# Fitting a minibinder to a mixed hydrophobic and charged surface on SdhE

A surface that mixes exposed leucines and methionines with acidic and basic side chains poses an awkward chemical problem. A binder has to cover the greasy parts without stripping water from charges that it cannot pair. That was the situation at this site on the FAD assembly factor SdhE from Gammaproteobacteria.

Target sequence: MLSESEFKRIRWACRRGMLELDLMMVPYVEDRFATLSEEDQHRFVRLLECEDTELFKWFLGKDSPEDPEHALIVNDIISYAKSK

Starting minibinder, 94 residues: SEREFARRFVRFTARLLRRGARRARGALARRFRRLLAELRRIAVANGLFPDDDPVWNAEDEPDPDFGYDLDLFADILAIFIEFFGEYLRRLAAQ

All structures and effects on binding described here were computed, and none was measured.

In the starting model, the binder's first and third helices lay across target Leu19, Leu23 and Leu60, while a binder loop reached target Lys62. Each mutant was made from the running best, initially this starting design, and compared with it.

## Asp65 to Ser and Leu72 to Lys

Changing Asp65 to Ser and Leu72 to Lys gave a poorer predicted binder. Asp65, in the loop, had made a backbone hydrogen bond with target Lys62, and Leu72, in helix 3, had rested on target Gly61. The mutant could not be placed reliably, so there were no new contacts to interpret, and neither replacement was kept.

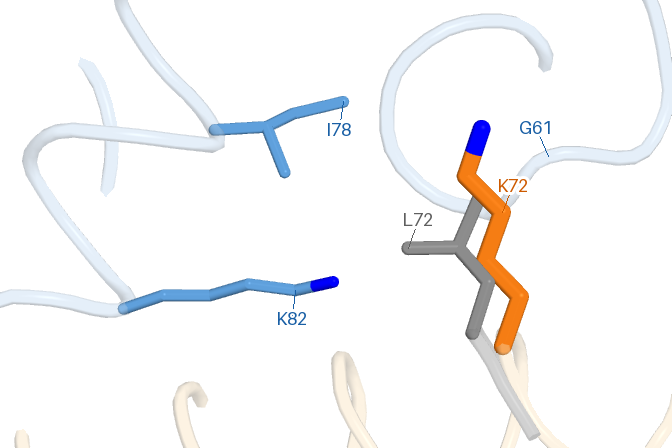
Leu72 to Lys near target Gly61, Ile78 and Lys82, with the old side chain in gray, the new one in orange and target residues in blue. These views use one predicted model apiece and draw its polar contacts as dashes; the text follows the consensus of the predictions, so the two can differ.

## Tyr68 to Arg

On its own, Tyr68 to Arg was expected to hurt. This loop tyrosine had lain against target Leu60 and Lys62, and with arginine no dependable binding geometry emerged. Probably the ring gave the leucine a surface that a flexible cation could not, especially beside a lysine. The starting design stood.

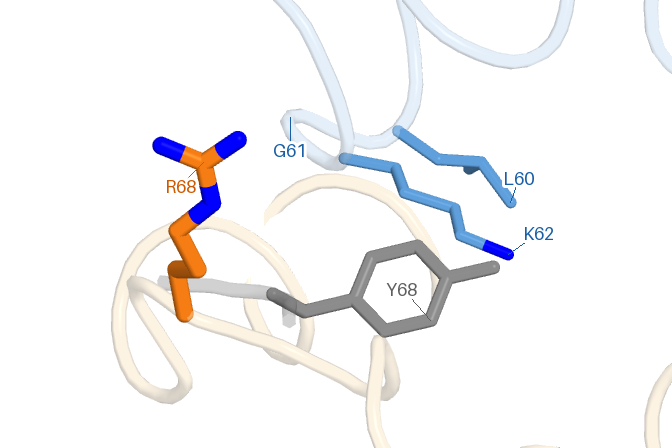
Tyr68 to Arg, overlaid on the earlier design's pose, with target Leu60, Gly61 and Lys62.

## Phe83 to Arg

Phe83 to Arg produced a far better predicted binder. The helix 3 phenylalanine had touched target Leu23 and Lys84. Arginine still packed against target Leu23, reached Pro27 and donated a hydrogen bond to the Leu23 backbone, so its aliphatic stem and polar tip both appeared useful. Binder Phe5 also settled onto target Gly17, Met18 and Leu19, suggesting better seating overall. This mutant became the running best.

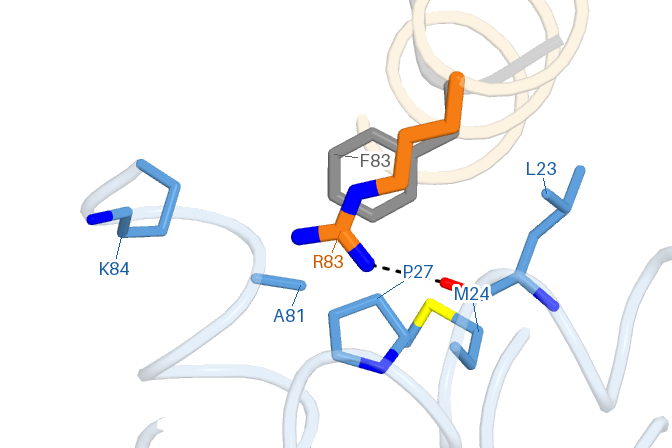
Phe83 to Arg among target Leu23, Met24, Pro27, Ala81 and Lys84.

## Phe5 to Arg and Phe80 to Met

Together, Phe5 to Arg and Phe80 to Met were expected to help. In helix 1, Arg5 gave up the ring's packing on target Gly17 and Met18 but kept Leu19, adding a salt bridge to Asp22 and a hydrogen bond to the Arg16 backbone. It came close to the like charge of target Arg15, which gained a possibly compensating salt bridge with binder Glu2. Binder Thr13 lost its hydrogen bond to target Glu20.

In helix 3, Met80 covered target Glu20, Met24 and Leu60 as the phenylalanine had. The visible changes centred on position 5, but neither replacement was tested alone. Both were carried forward.

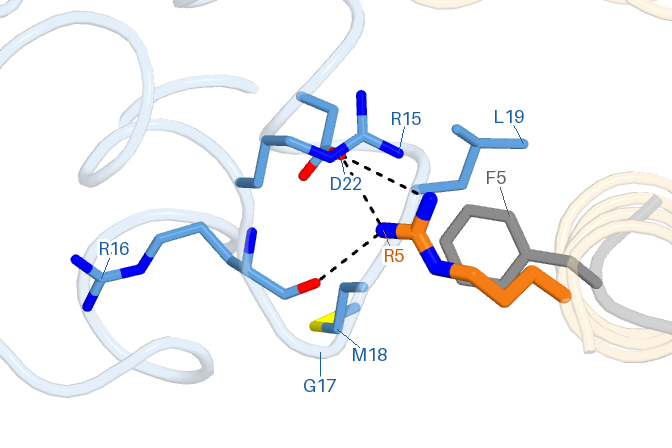
Phe5 to Arg beside the target stretch from Arg15 to Leu19 and target Asp22.

## Leu16 to Gln and Arg83 to Lys

With Leu16 to Gln and Arg83 to Lys, the mutant was a far poorer predicted binder. Leu16, in helix 1, had leaned on target Phe56, whereas glutamine found no lasting partner. Lys83 preserved the charge and the packing on target Leu23 and Pro27, but lost the backbone hydrogen bond. The main-chain bond between binder Asp69 and target Gly61 also went. Either replacement could have been responsible, and both were dropped.

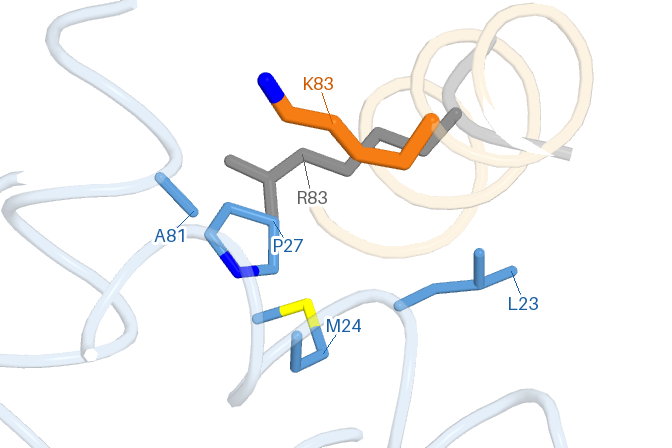
Arg83 to Lys with target Leu23, Met24, Pro27 and Ala81.

## Ile79 to Leu and Phe84 to Tyr

The helix 3 pair Ile79 to Leu and Phe84 to Tyr was expected to hurt. Position 79 still met target Ala81 and Lys82, and position 84 still met target Leu19. A salt bridge from binder Asp65 to target Lys62 disappeared, but the local contacts did not explain the result. The running best was unchanged.

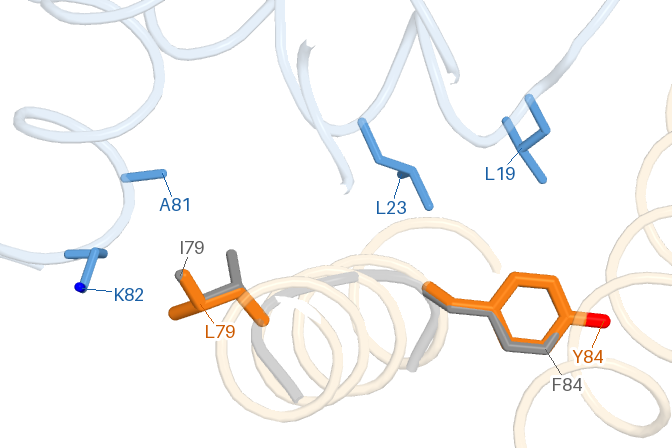
Ile79 to Leu and Phe84 to Tyr with target Leu19, Leu23, Ala81 and Lys82.

## Phe12 to Gly and Ile79 to Val

Phe12 to Gly with Ile79 to Val left predicted binding about the same. Glycine abandoned the helix 1 contacts with target Met18 and Phe56, and the shorter valine held target Ala81 but no longer Lys82. Binder Glu2 also lost its bridge to target Arg15. Apparently the ring at position 12 was dispensable, although the mutant was not adopted.

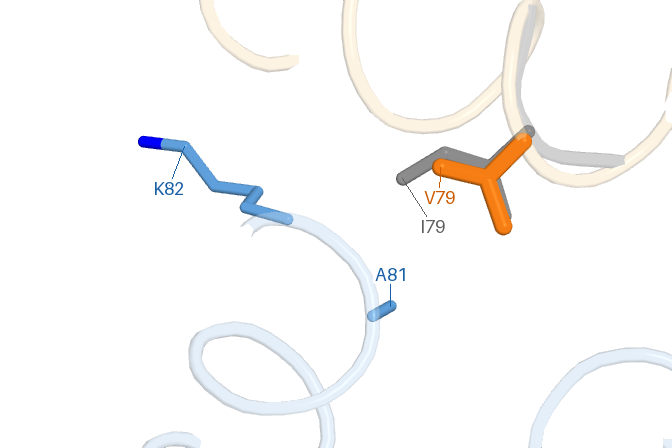
Ile79 to Val next to target Ala81 and Lys82.

## Asp69 to Glu and Ile76 to Leu

Combining Asp69 to Glu with Ile76 to Leu made a poorer predicted binder. In the loop, Glu69 only grazed target Gly61, where aspartate had formed a main-chain hydrogen bond. In helix 3, Leu76 kept target Leu60 but exchanged Met24 for Ile78. Binder Leu16, Asp65 and Asp75 lost contacts too, so these conservative replacements may have disturbed the wider fit. Neither was retained.

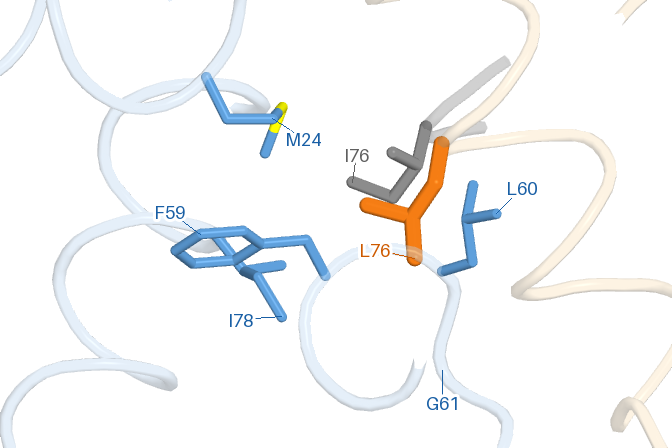
Ile76 to Leu among target Met24, Phe59, Leu60, Gly61 and Ile78.

## Phe12 to Ile

Phe12 to Ile was expected to make little difference. Isoleucine merely brushed target Met18, Glu20 and Phe56, and packing lapsed between binder Leu72 and target Gly61 and between binder Asp75 and target Lys82. This single replacement supported the inference that the ring's packing on Met18 and Phe56 contributed little. The running best stayed in place.

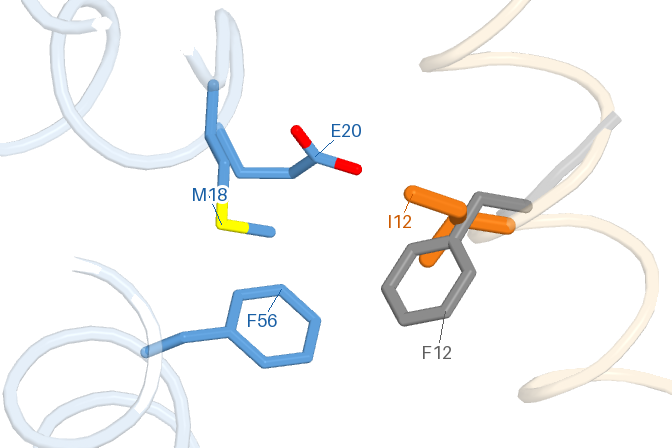
Phe12 to Ile facing target Met18, Glu20 and Phe56.

## Leu72 to Arg and Phe84 to Asp

The mutant carrying Leu72 to Arg and Phe84 to Asp was a much poorer predicted binder. Arg72 stayed on target Gly61 and added a hydrogen bond to the Trp58 backbone. Asp84 put a carboxylate against target Leu19 and Leu23, where a ring had covered Leu19. Desolvating that charge was a plausible cost, though not isolated here, and binder Leu16, Asp69 and Ile76 also lost contacts. The pair was set aside.

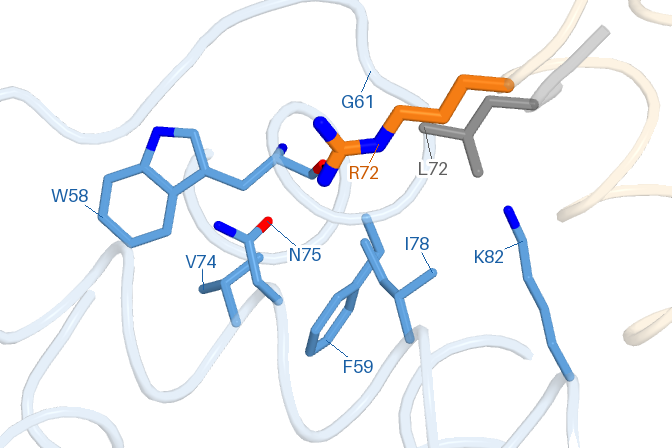
Leu72 to Arg with nearby target residues, including Trp58, Phe59, Gly61 and Ile78.

## Tyr87 to Arg

Tyr87 to Arg was expected to hurt badly. The helix 3 tyrosine had covered target Leu19, and without it the model gave no trustworthy arrangement of the complex. That leucine probably needed a broad, uncharged neighbour at this position. Tyr87 remained.

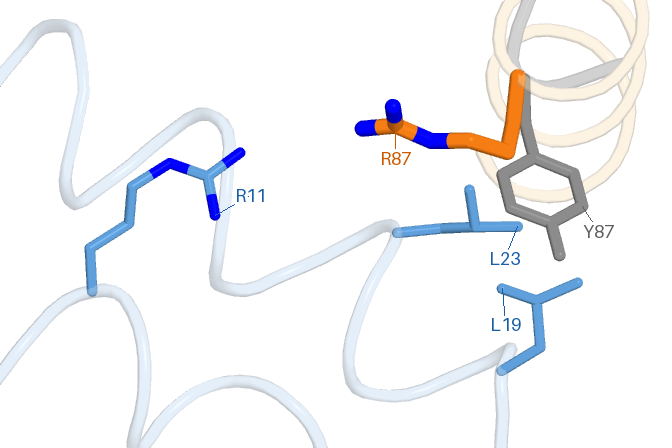
Tyr87 to Arg, superimposed on the earlier design's pose, with target Arg11, Leu19 and Leu23.

## Thr13 to Tyr and Leu77 to Glu

Thr13 to Tyr together with Leu77 to Glu yielded a far poorer predicted binder. In helix 1, threonine had only skimmed target Glu20, while tyrosine packed against both Glu20 and Leu60. In helix 3, Glu77 largely surrendered the leucine's contact with target Leu60. Binder Met80 gained target Leu23, but binder Arg5, Leu16 and Ile76 lost interactions. Crowding by the ring or a charge beside Leu60 could have been the cause. Neither replacement went forward.

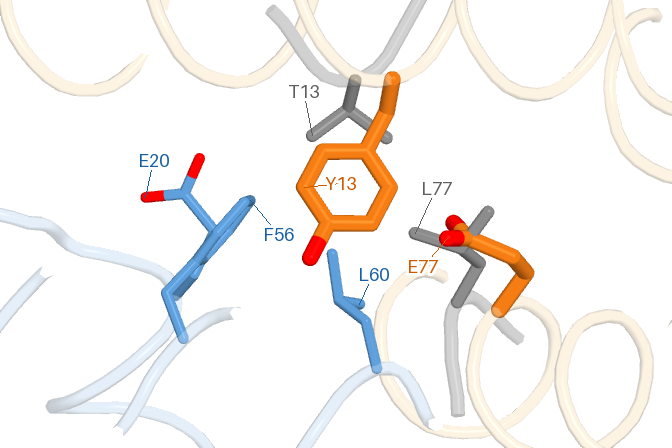
Thr13 to Tyr and Leu77 to Glu with target Glu20, Phe56 and Leu60.

## Phe9 to Lys and Phe12 to Thr

In helix 1, Phe9 to Lys and Phe12 to Thr were expected to hurt severely. Phe9 had spanned target Leu19, Glu20 and Leu23, and Phe12 had met Met18 and Phe56. The mutant's position on the target was too uncertain to assign contacts. Since position 12 had tolerated glycine and isoleucine, Lys9 was the likelier cause, though unproven. The running best was retained.

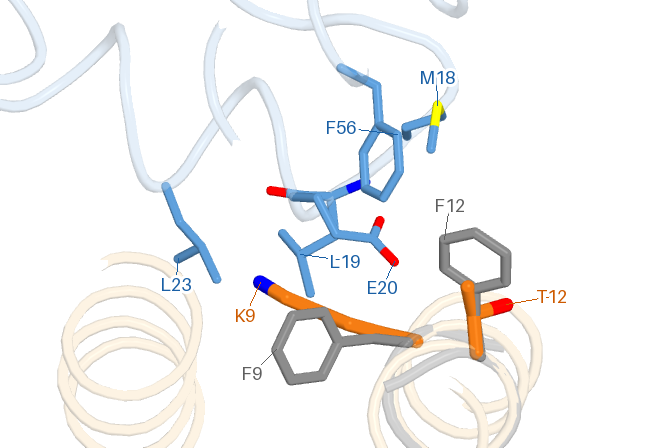
Phe9 to Lys and Phe12 to Thr, laid onto the earlier design's pose, with target Met18, Leu19, Glu20, Leu23 and Phe56.

## Ala6 to Val and Phe12 to Tyr

Ala6 to Val with Phe12 to Tyr gave a roughly equivalent predicted binder. Valine, like alanine at this helix 1 position, scarcely reached target Leu19. Tyr12 kept target Phe56 but lost Met18, and the bridge from binder Glu2 to target Arg15 opened. The added bulk found no new partner, and neither replacement was kept.

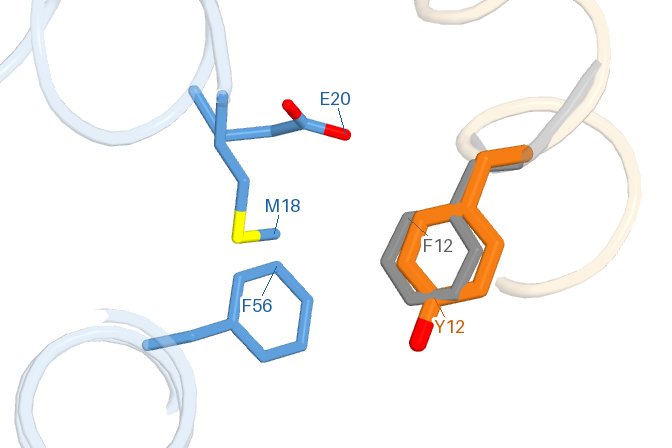
Phe12 to Tyr beside target Met18, Glu20 and Phe56.

## Phe12 to Arg and Phe73 to Met

Phe12 to Arg with Phe73 to Met made a better predicted binder. Arg12 left target Phe56, stayed against Met18 and formed a salt bridge with Glu20, which none of the uncharged residues tried there could offer. In helix 3, Met73 made only glancing contact with target Leu60, where phenylalanine had packed, and binder Leu16 now reached that leucine. Binder Asp65 lost its salt bridge to target Lys62. The new charge pair was an attractive explanation, but its effect could not be separated from that of Met73. Both entered the running best.

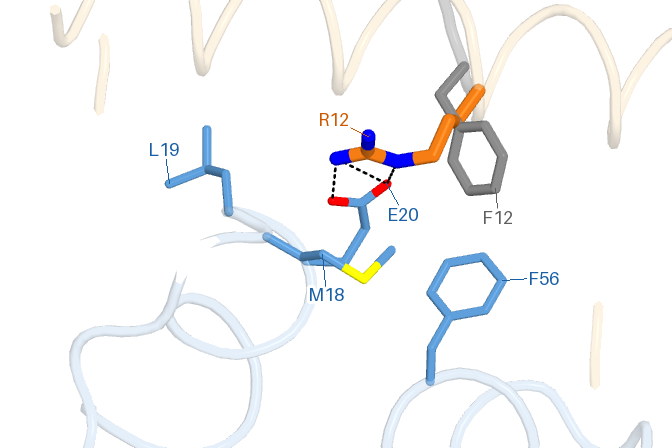
Phe12 to Arg with target Met18, Leu19, Glu20 and Phe56.

## Phe66 to Tyr and Ile76 to Asn

Changing Phe66 to Tyr and Ile76 to Asn was expected to hurt. In the loop, Tyr66 lost a marginal contact with target Lys62. Ile76 had nestled among target Met24, Phe59, Leu60 and Ile78, and asparagine traded that packing for a hydrogen bond to the Phe59 backbone, probably a poor exchange in such nonpolar surroundings. Packing shifted around binder Met73, Met80 and Arg83, and the loop lost its backbone hydrogen bonds to target Gly61 and Lys62. The mutant was not taken forward.

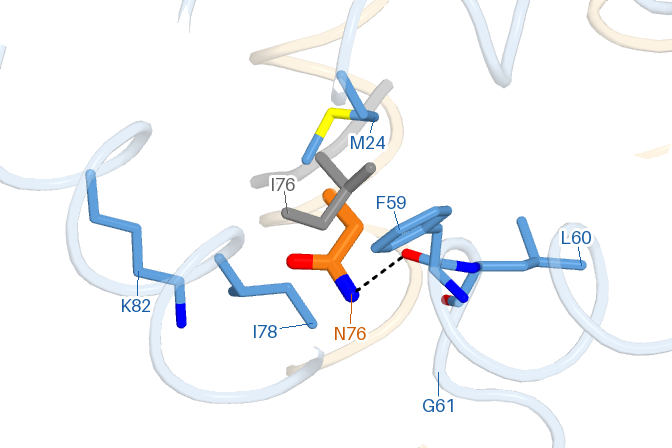
Ile76 to Asn among target Met24, Phe59, Leu60, Gly61, Ile78 and Lys82.

## The resulting design and what SdhE asked of it

The best design overall carried Phe5 to Arg, Phe12 to Arg, Phe73 to Met, Phe80 to Met and Phe83 to Arg. It was a far better predicted binder than the start, with a confidently modelled interface.

Final sequence: SERERARRFVRRTARLLRRGARRARGALARRFRRLLAELRRIAVANGLFPDDDPVWNAEDEPDPDFGYDLDLMADILAIMIERFGEYLRRLAAQ

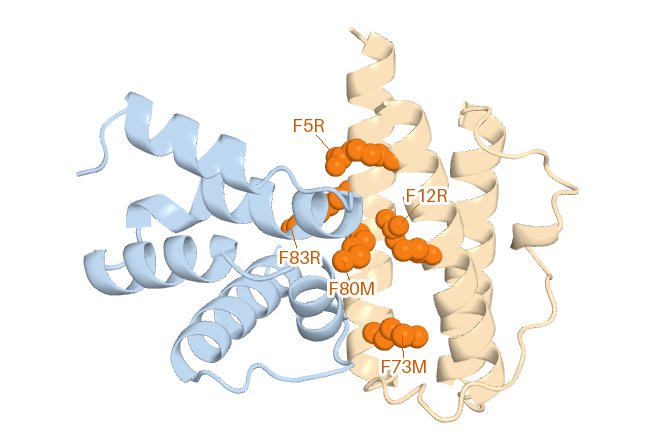
The whole final complex, with the target in pale blue, the binder in pale orange and side chains that differ from the start as orange spheres.

The predictions favored hydrophobic cover over the target's leucines. Binder Phe9, Phe84 and Tyr87 surrounded target Leu19, while binder Leu16, Tyr68, Ile76, Leu77 and Met80 gathered on target Leu60. The evidence was most direct for the rings at positions 68 and 87, since the others were changed only in pairs. Mutants that put charged or amide side chains into either cluster all fared worse, and even conservative replacements in helix 3 were not reliably tolerated.

Around those clusters, the predictions favored arginine where its stem could pack and its tip had a partner: binder position 83 with the target Leu23 backbone and, less certainly, positions 5 and 12 with target Asp22 and Glu20, respectively. Position 12 was otherwise permissive. The favored designs also preserved the loop's backbone hydrogen bonds to target Gly61 and Lys62, and avoided arginine at positions 68 and 87, where an aromatic face appeared to suit the target better.